# Designing a minibinder for archaeal uS17

Our target is the small ribosomal subunit protein uS17, from Archaea.

Target sequence: MAKGRGVDPKAAPSGVPTSPRPPPPESAPPPTPKPAAPPRAPPTAVARDIGIDVPKPVKGCADVHCPFHGTLPVRGQSFEGTVVSTKMQRTVVVERHYLRYIRKYERYEKRTKRFRVHSPPCLELKDGDRVTLMECRPIAKTVSFVAIQNKGVAA

Starting binder: SLERMKMMLRMMQMDIRRKKRMLRRKERQLEEEGSEEIEAEVIDLENAITDGEDAVYDLDDRIEDAENS

Structure prediction before any mutation:
């Protein structure tokens, strides 16, 4: 009891840090950056030209049925409509209105048709959005149209 | 012939009425079950009725033209 008494409790725990055992060596050096090889896959964010004068989507997607990032050809005329349902994956229901002249009554009547339309993820279609769609080859039994432009909510 | 066109017109009108009855049944079923298959059938039926009505007007116009020629 005669020696080193004045600092026993404080010297023991703090005077000898218990952490000088070497930390385990960092078992992995940081992975070397890959050599200047090209990216593993170029992003499909660059939308291809589909032969239609519409803005290309800025987001990429991996959907093989996307007319911009996949291989789905589109042809013919474009149509506009409003998204009324997005309950299904990659398929939306679009409502389209047009006028038909009825010669017998000498007036126009409003016609409404609904379409099941393939919705590429890059367009981010939501209920109420105005969309441009085009006819395509049948993607599914009931799906022969694809969206090519999201015009957003009608103002 | 004109008579054939008029008979076809009546048959097309009957088919439209049939489809409208089917549509009402399918719409009730959609409210009760709400499946994607029933929704697609409702959409197809609605479009078929619209196309049929347009075809009736087109044929009616042709009948009128044949009567006036």
């Amino acid at each position: 009891m005669a020696k080193g008494r004045g600092v026993d409790p404080k010297a023991a725990p703090s005077g000898v840090p218990t952490s000088p055992r070497p930390p385990p060596p960092e078992s992995a050096p940081p992975p070397t950056p890959k050599p200047a090889a090209p990216p593993r896959a170029p992003p499909t964010a660059v939308a291809r030209d589909i032969g239609i004068d519409v803005p290309k989507p800025v987001k990429g997607c991996a959907d093989v049925h996307c007319p911009f990032h996949g291989t789905l050809p589109v042809r013919g005329q474009s149509f506009e409509g409003t998204v009324v349902s997005t309950k299904m994956q990659r398929t939306v229901v679009v409502e389209r209105h047009y006028l038909r002249y009825i010669r017998k009554y000498e007036r126009y009547e409003k016609r409404t048709k609904r379409f099941r339309v393939h919705s590429p993820p890059c367009l981010e279609l939501k209920d109420g959005d105005r969309v441009t769609l085009m006819e395509c080859r049948p993607i599914a039994k009931t799906v022969s149209f694809v969206a090519i432009q999201n015009k957003g909510v009608a103002a | 012939s004109l008579e054939r066109m008029k008979m076809m017109l009546r048959m097309m009108q009957m088919d439209i009425r049939r489809k409208k009855r089917m549509l009402r049944r399918k719409e009730r079923q959609l409210e009760e079950e709400g499946s994607e298959e029933i929704e697609a059938e409702v959409i197809d039926l609605e479009n078929a009725i619209t196309d049929g009505e347009d075809a009736v007007y087109d044929l009616d116009d042709r009948i009128e033209d044949a009567e006036n020629s």

Computation, rather than experiment, supplies every structure and every binding outcome we discuss.

## Binder helix 2 and the target's arginines

We begin with A40G, in the binder's second helix. Our baseline is the template, meaning the best design so far, and this mutation keeps predicted affinity at about that level. A40 rests against the target's R116 and T142, which glycine only grazes. Meanwhile, the binder's E37 and E41 pick up contacts with target K141, perhaps making up for the missing methyl group. We keep the alanine.

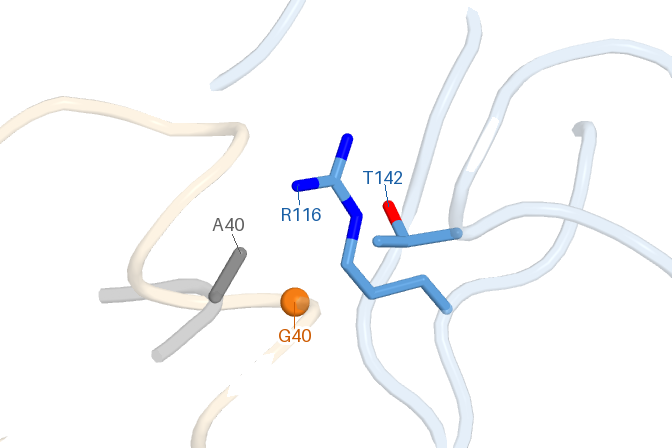
A40G beside target R116 and T142, with the old side chain in gray, the new one in orange and target residues in blue. Dashes in these pictures mark polar contacts in a single prediction; the text counts only contacts that most of the models share.

The E64L variant is predicted to bind the target about as well as the template does. Near the end of helix 2, E64 forms a salt bridge with target R103, and leucine hardly reaches that arginine. The binder's D61 and D65 also pair with R103, which may be why this bridge can be spared. The template is unchanged.

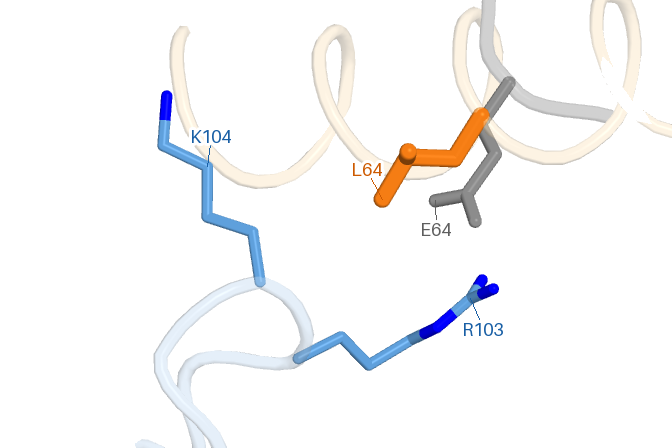
E64L, shown with target R103 and K104.

Our model suggests that D54N hinders recognition of the target. The binder's D54 forms salt bridges with target R100 and R111 and a hydrogen bond with Y98. Asparagine, nearly the same shape but neutral, keeps the hydrogen bond and still lies against R100, yet both bridges disappear. That points to the charge itself as important, and D54 stays.

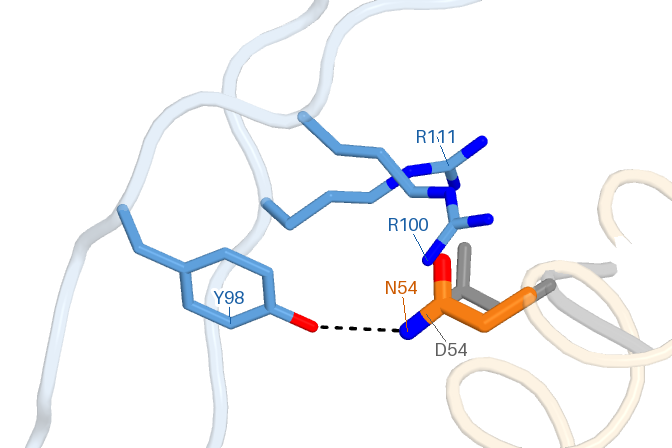
D54N among target residues Y98, R100 and R111.

The model suggests that D61I leaves affinity far lower than before. In the template, D61 lies against target R103 and holds it through both a salt bridge and a backbone hydrogen bond. With isoleucine, the binder cannot be placed reliably, so we have no new contacts to inspect. Losing a charged partner for R103 is a plausible cause, and we set the mutation aside.

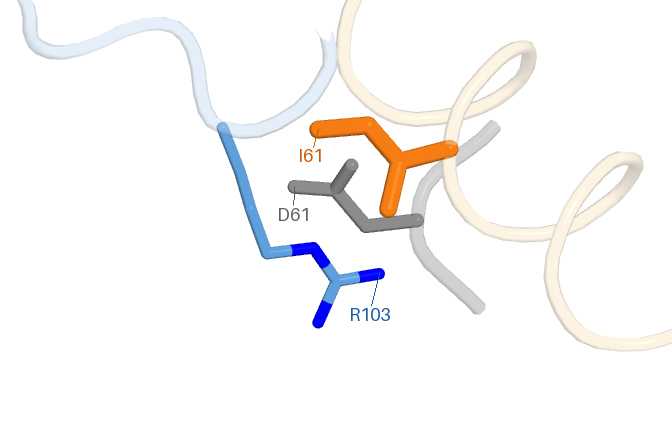
D61I, shown with target R103.

## Around target R103, K104 and R111

Now take R24A and D60E together. Relative to the template, the pair raises predicted affinity. Binder position 24, in helix 1, makes no lasting target contact as either residue. On helix 2, D60 only brushes target K104, whereas glutamate, one carbon longer, lies along that lysine and forms a salt bridge. The extra reach is a likely explanation, though neither mutation is tested alone.

Elsewhere, the binder's T50 gains a backbone hydrogen bond to target R111, E53 gains a salt bridge with the same arginine, and Y57 trades target Y105 for R100. Both mutations enter the template.

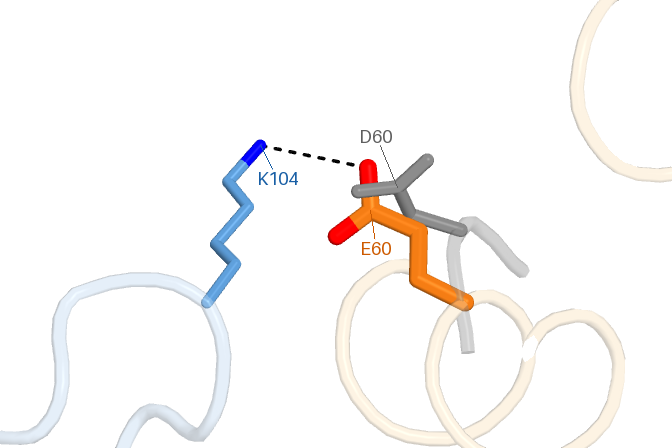
D60E next to target K104.

The R62A variant probably binds about equally well, according to the prediction. Neither arginine nor alanine at this helix 2 position engages the target consistently. The contacts just gained by the binder's T50, E53 and Y57 vanish at no clear cost, which cautions us against giving them much weight. We retain R62.

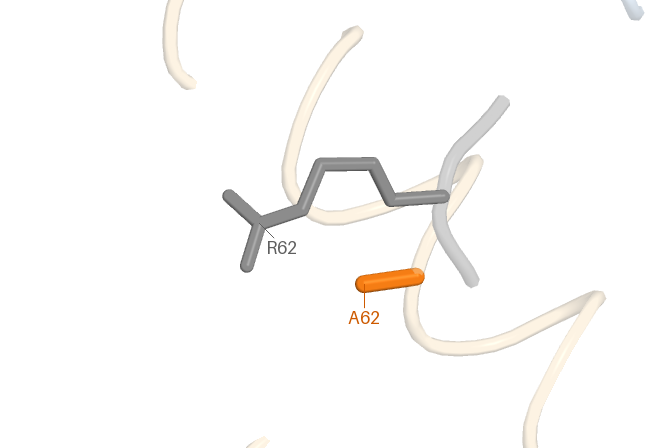
R62A, with no target residue near enough to be drawn.

Our model suggests that E60R weakens recognition of the target. Where the binder's glutamate pairs with target K104, arginine puts one positive charge beside another. The same contacts of T50, E53 and Y57 drop away as with R62A, so the charge reversal is the likelier cause. E60 remains in the template.

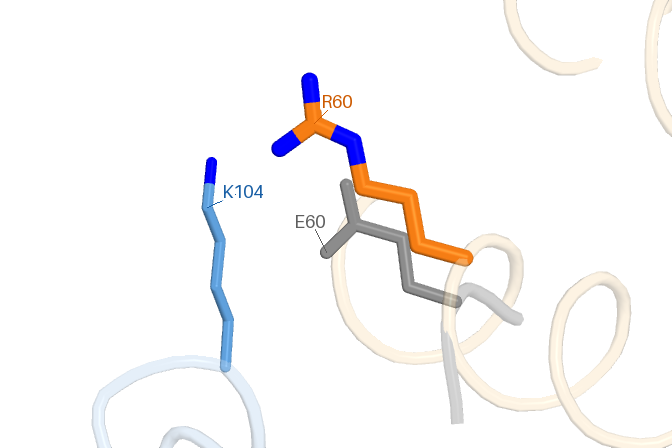
E60R next to target K104.

With E53L, the model leaves affinity about where it was. The binder's E53 leans on target R111 and forms a salt bridge with it, while leucine finds no stable partner. This bridge comes and goes between variants, and binder D54 also pairs with R111, so it appears dispensable. We do not carry the leucine forward.

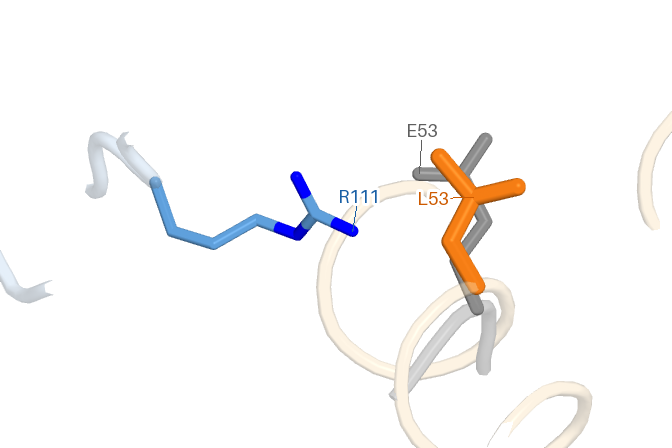
E53L, shown with target R111.

Against the same template, D65S lowers predicted affinity. The binder's D65 forms a salt bridge with target R103, which the small, neutral serine scarcely touches. One helical turn away, binder D61 loses its own bridge to R103 as well. That double loss may explain why this mutation carries a cost that the neighboring E64L does not. We keep D65.

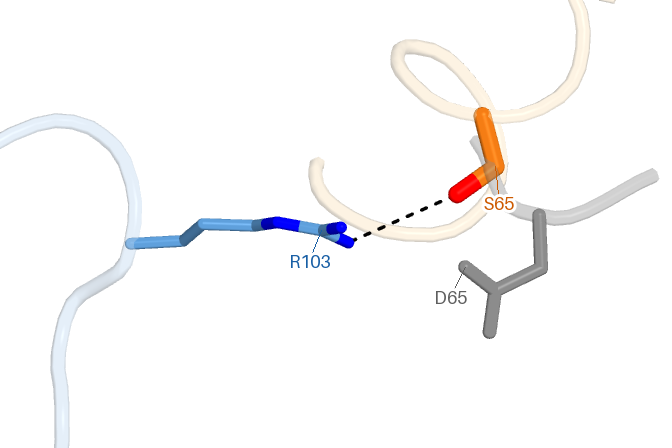
D65S beside target R103.

## The binder's loop and the middle of helix 2

The G34L variant is expected to bind the target better. Position 34 sits in the loop between the binder's helices, where glycine has no persistent contact with the target. Leucine settles against K87 and M88 in a target loop. Methionine and the hydrocarbon stem of lysine both suit a nonpolar partner, so added hydrophobic packing is a reasonable explanation.

Nearby, binder E36 gains a salt bridge with target R116 and binder E39 meets target V93, while A40 lets go of R116. G34L joins the template.

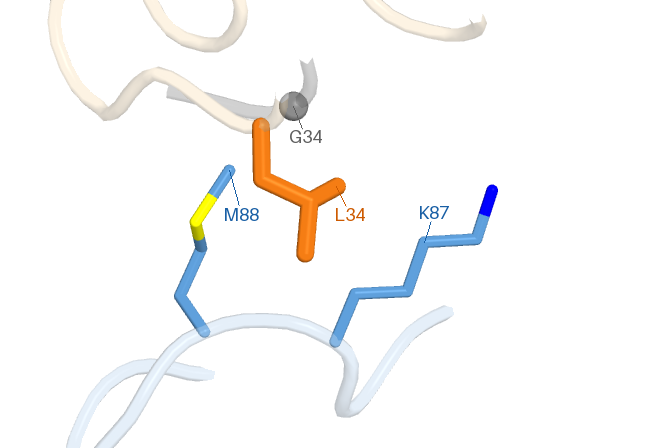
G34L with target K87 and M88, the old binder laid onto the new pose.

Our model suggests that T50D severely hinders recognition. Midway along helix 2, T50 nestles against target R111 and K113. It makes a hydrogen bond to the backbone of target T112, and its own backbone bonds to R111. Aspartate makes only glancing contact with all three. An acid might look attractive among these basic residues, but the site seems to favor threonine's shape and hydroxyl group. T50 stays.

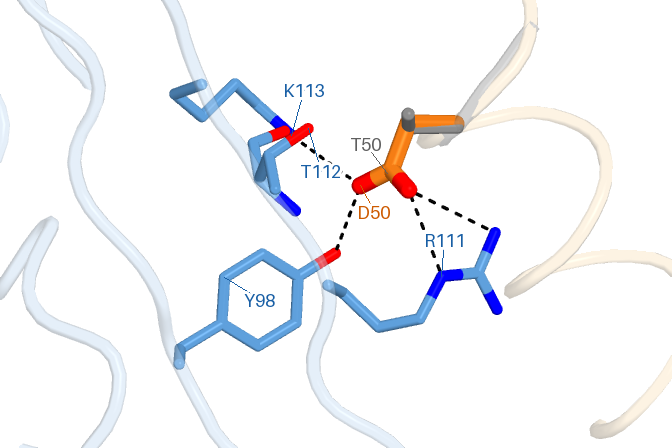
T50D with target Y98, R111, T112 and K113, the old binder overlaid on the new pose.

The model suggests that D54P and E64A together leave affinity much lower than before. Proline at binder position 54 still touches target R100 and R111, but loses the salt bridges to both and the hydrogen bonds to Y98 and R100. Proline also tends to distort a helix. Alanine at position 64 gives up the bridge to target R103. The earlier D54N and E64L results make position 54 the stronger suspect, although this variant cannot separate the two. We adopt neither.

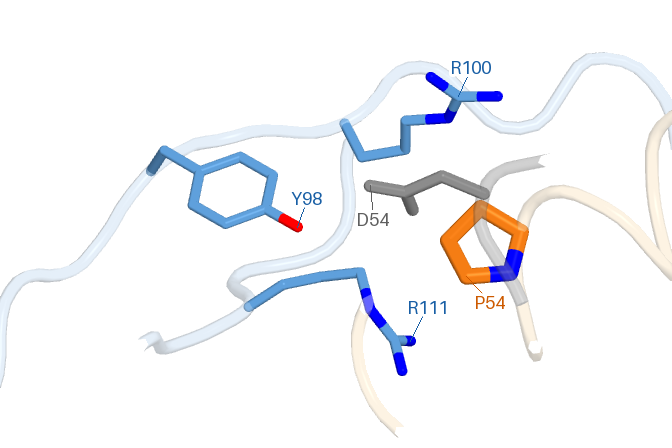
D54P among target residues Y98, R100 and R111.

## Along the target's strands

With the template as our reference, E36Q keeps predicted affinity near baseline. At the start of helix 2, E36 rests on target M88 and forms a salt bridge with R116. Glutamine preserves the packing and offers R116 a hydrogen bond instead, while binder A40 regains its contact with that arginine. A neutral polar group seems sufficient here, but with no clear gain, the template keeps E36.

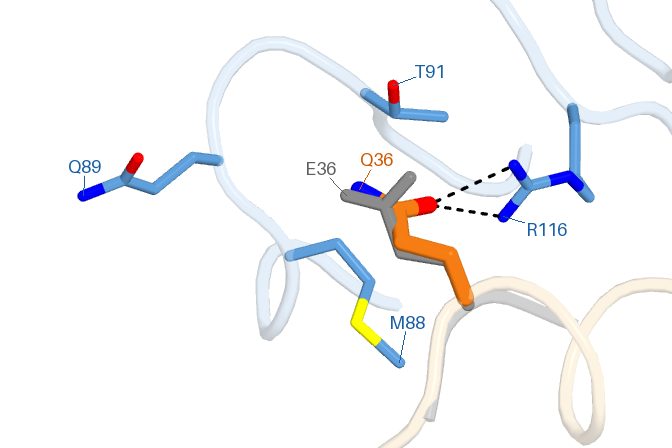
E36Q with target M88, Q89, T91 and R116, the old binder superimposed on the new pose.

The D54Q variant is predicted to bind the target less well. Glutamine still touches target R100 and makes a hydrogen bond to it, but the salt bridges to R100 and R111 are gone, as is the bond to Y98. Every replacement we have seen at binder position 54 removes the charge, and every variant carrying one fares worse. We infer that this site favors an acid, and retain D54.

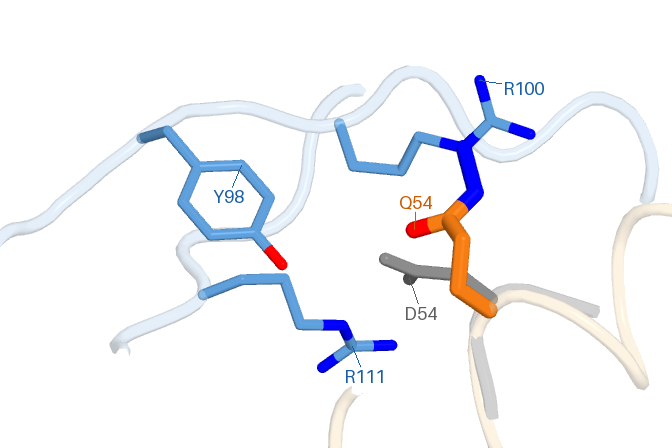
D54Q, shown with target Y98, R100 and R111.

Our model suggests that E46Y enhances recognition of the target. On helix 2, E46 forms a salt bridge with target R114. Tyrosine gives that up, lies against both R114 and T112, and makes a hydrogen bond to T112. Its broad ring and polar tip probably fit this stretch of strand better than a lone charge does. We carry E46Y forward.

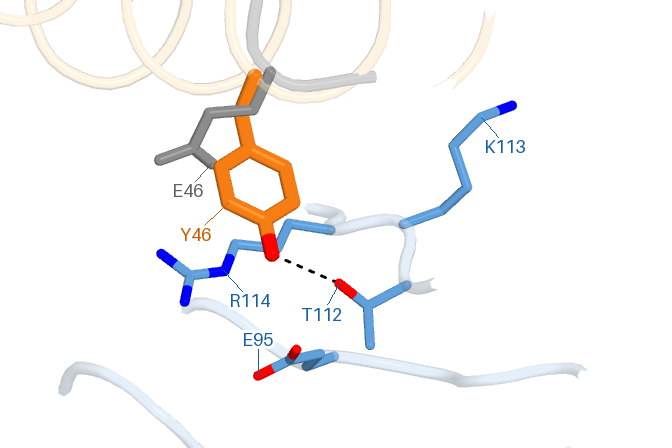
E46Y beside target E95, T112, K113 and R114.

The model suggests that L30K with N47Q leaves affinity far below the template's. In helix 1, L30 just grazes target M88, and lysine has no regular contact at all. In helix 2, glutamine preserves N47's packing against target K113 and its hydrogen bond to the backbone of R114.

The main losses lie elsewhere: binder L34 leaves target K87 and M88, and E36 loses its bridge to R116, although binder D44 gains one there. Either mutation might shift how the loop end of the binder sits, but their own contacts do not explain so large a drop. Neither is kept.

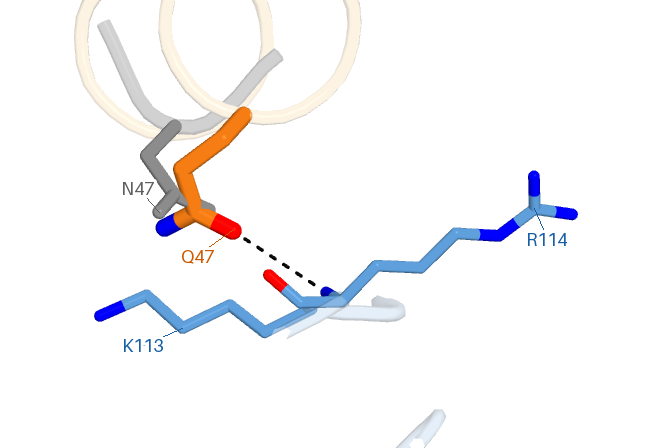
N47Q next to target K113 and R114.

## The whole interface

Our best design carries R24A, G34L, E46Y and D60E, and is predicted to bind far better than the starting binder.

Final sequence: SLERMKMMLRMMQMDIRRKKRMLARKERQLEEELSEEIEAEVIDLYNAITDGEDAVYDLEDRIEDAENS

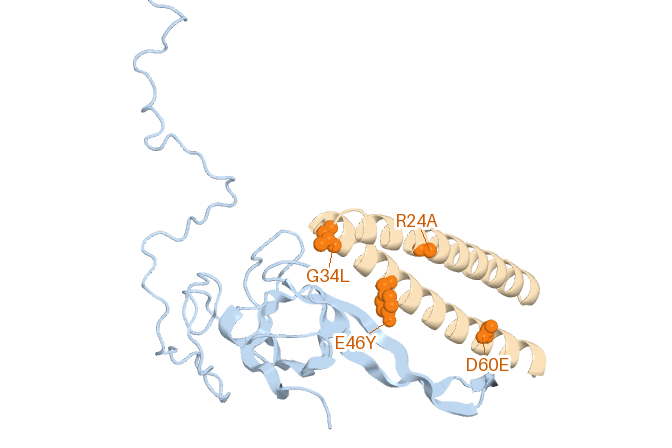
The final complex, with the target in pale blue, the binder in pale orange and side chains that differ from the start as orange spheres.

So what does uS17 want from a binder? The predictions favor an acidic face along the later part of helix 2: D54 for target R100 and R111, D61 and D65 for R103, and probably the reach of glutamate at position 60 for K104. The binder's acids at 36, 53 and 64 each tolerate the single replacement tried.

Toward the loop, the predictions favor close packing: a nonpolar leucine at 34 against target K87 and M88, an aromatic tyrosine at 46 against T112 and R114, and a compact, polar threonine at 50 beside the backbone of T112. The binder's I43, N47, D51, Y57 and D58 also contact the target in both the starting and final designs, though none is varied alone.

The predictions argue against removing the charge at 54, 61 or 65, placing a positive charge at 60, or putting aspartate at 50. Proline at 54 and the L30K and N47Q pair also look risky, on the evidence of double mutations. On this basic surface, the favored binder has acids where they pair well with an arginine or lysine, and well-fitting uncharged side chains where it lies close against the target.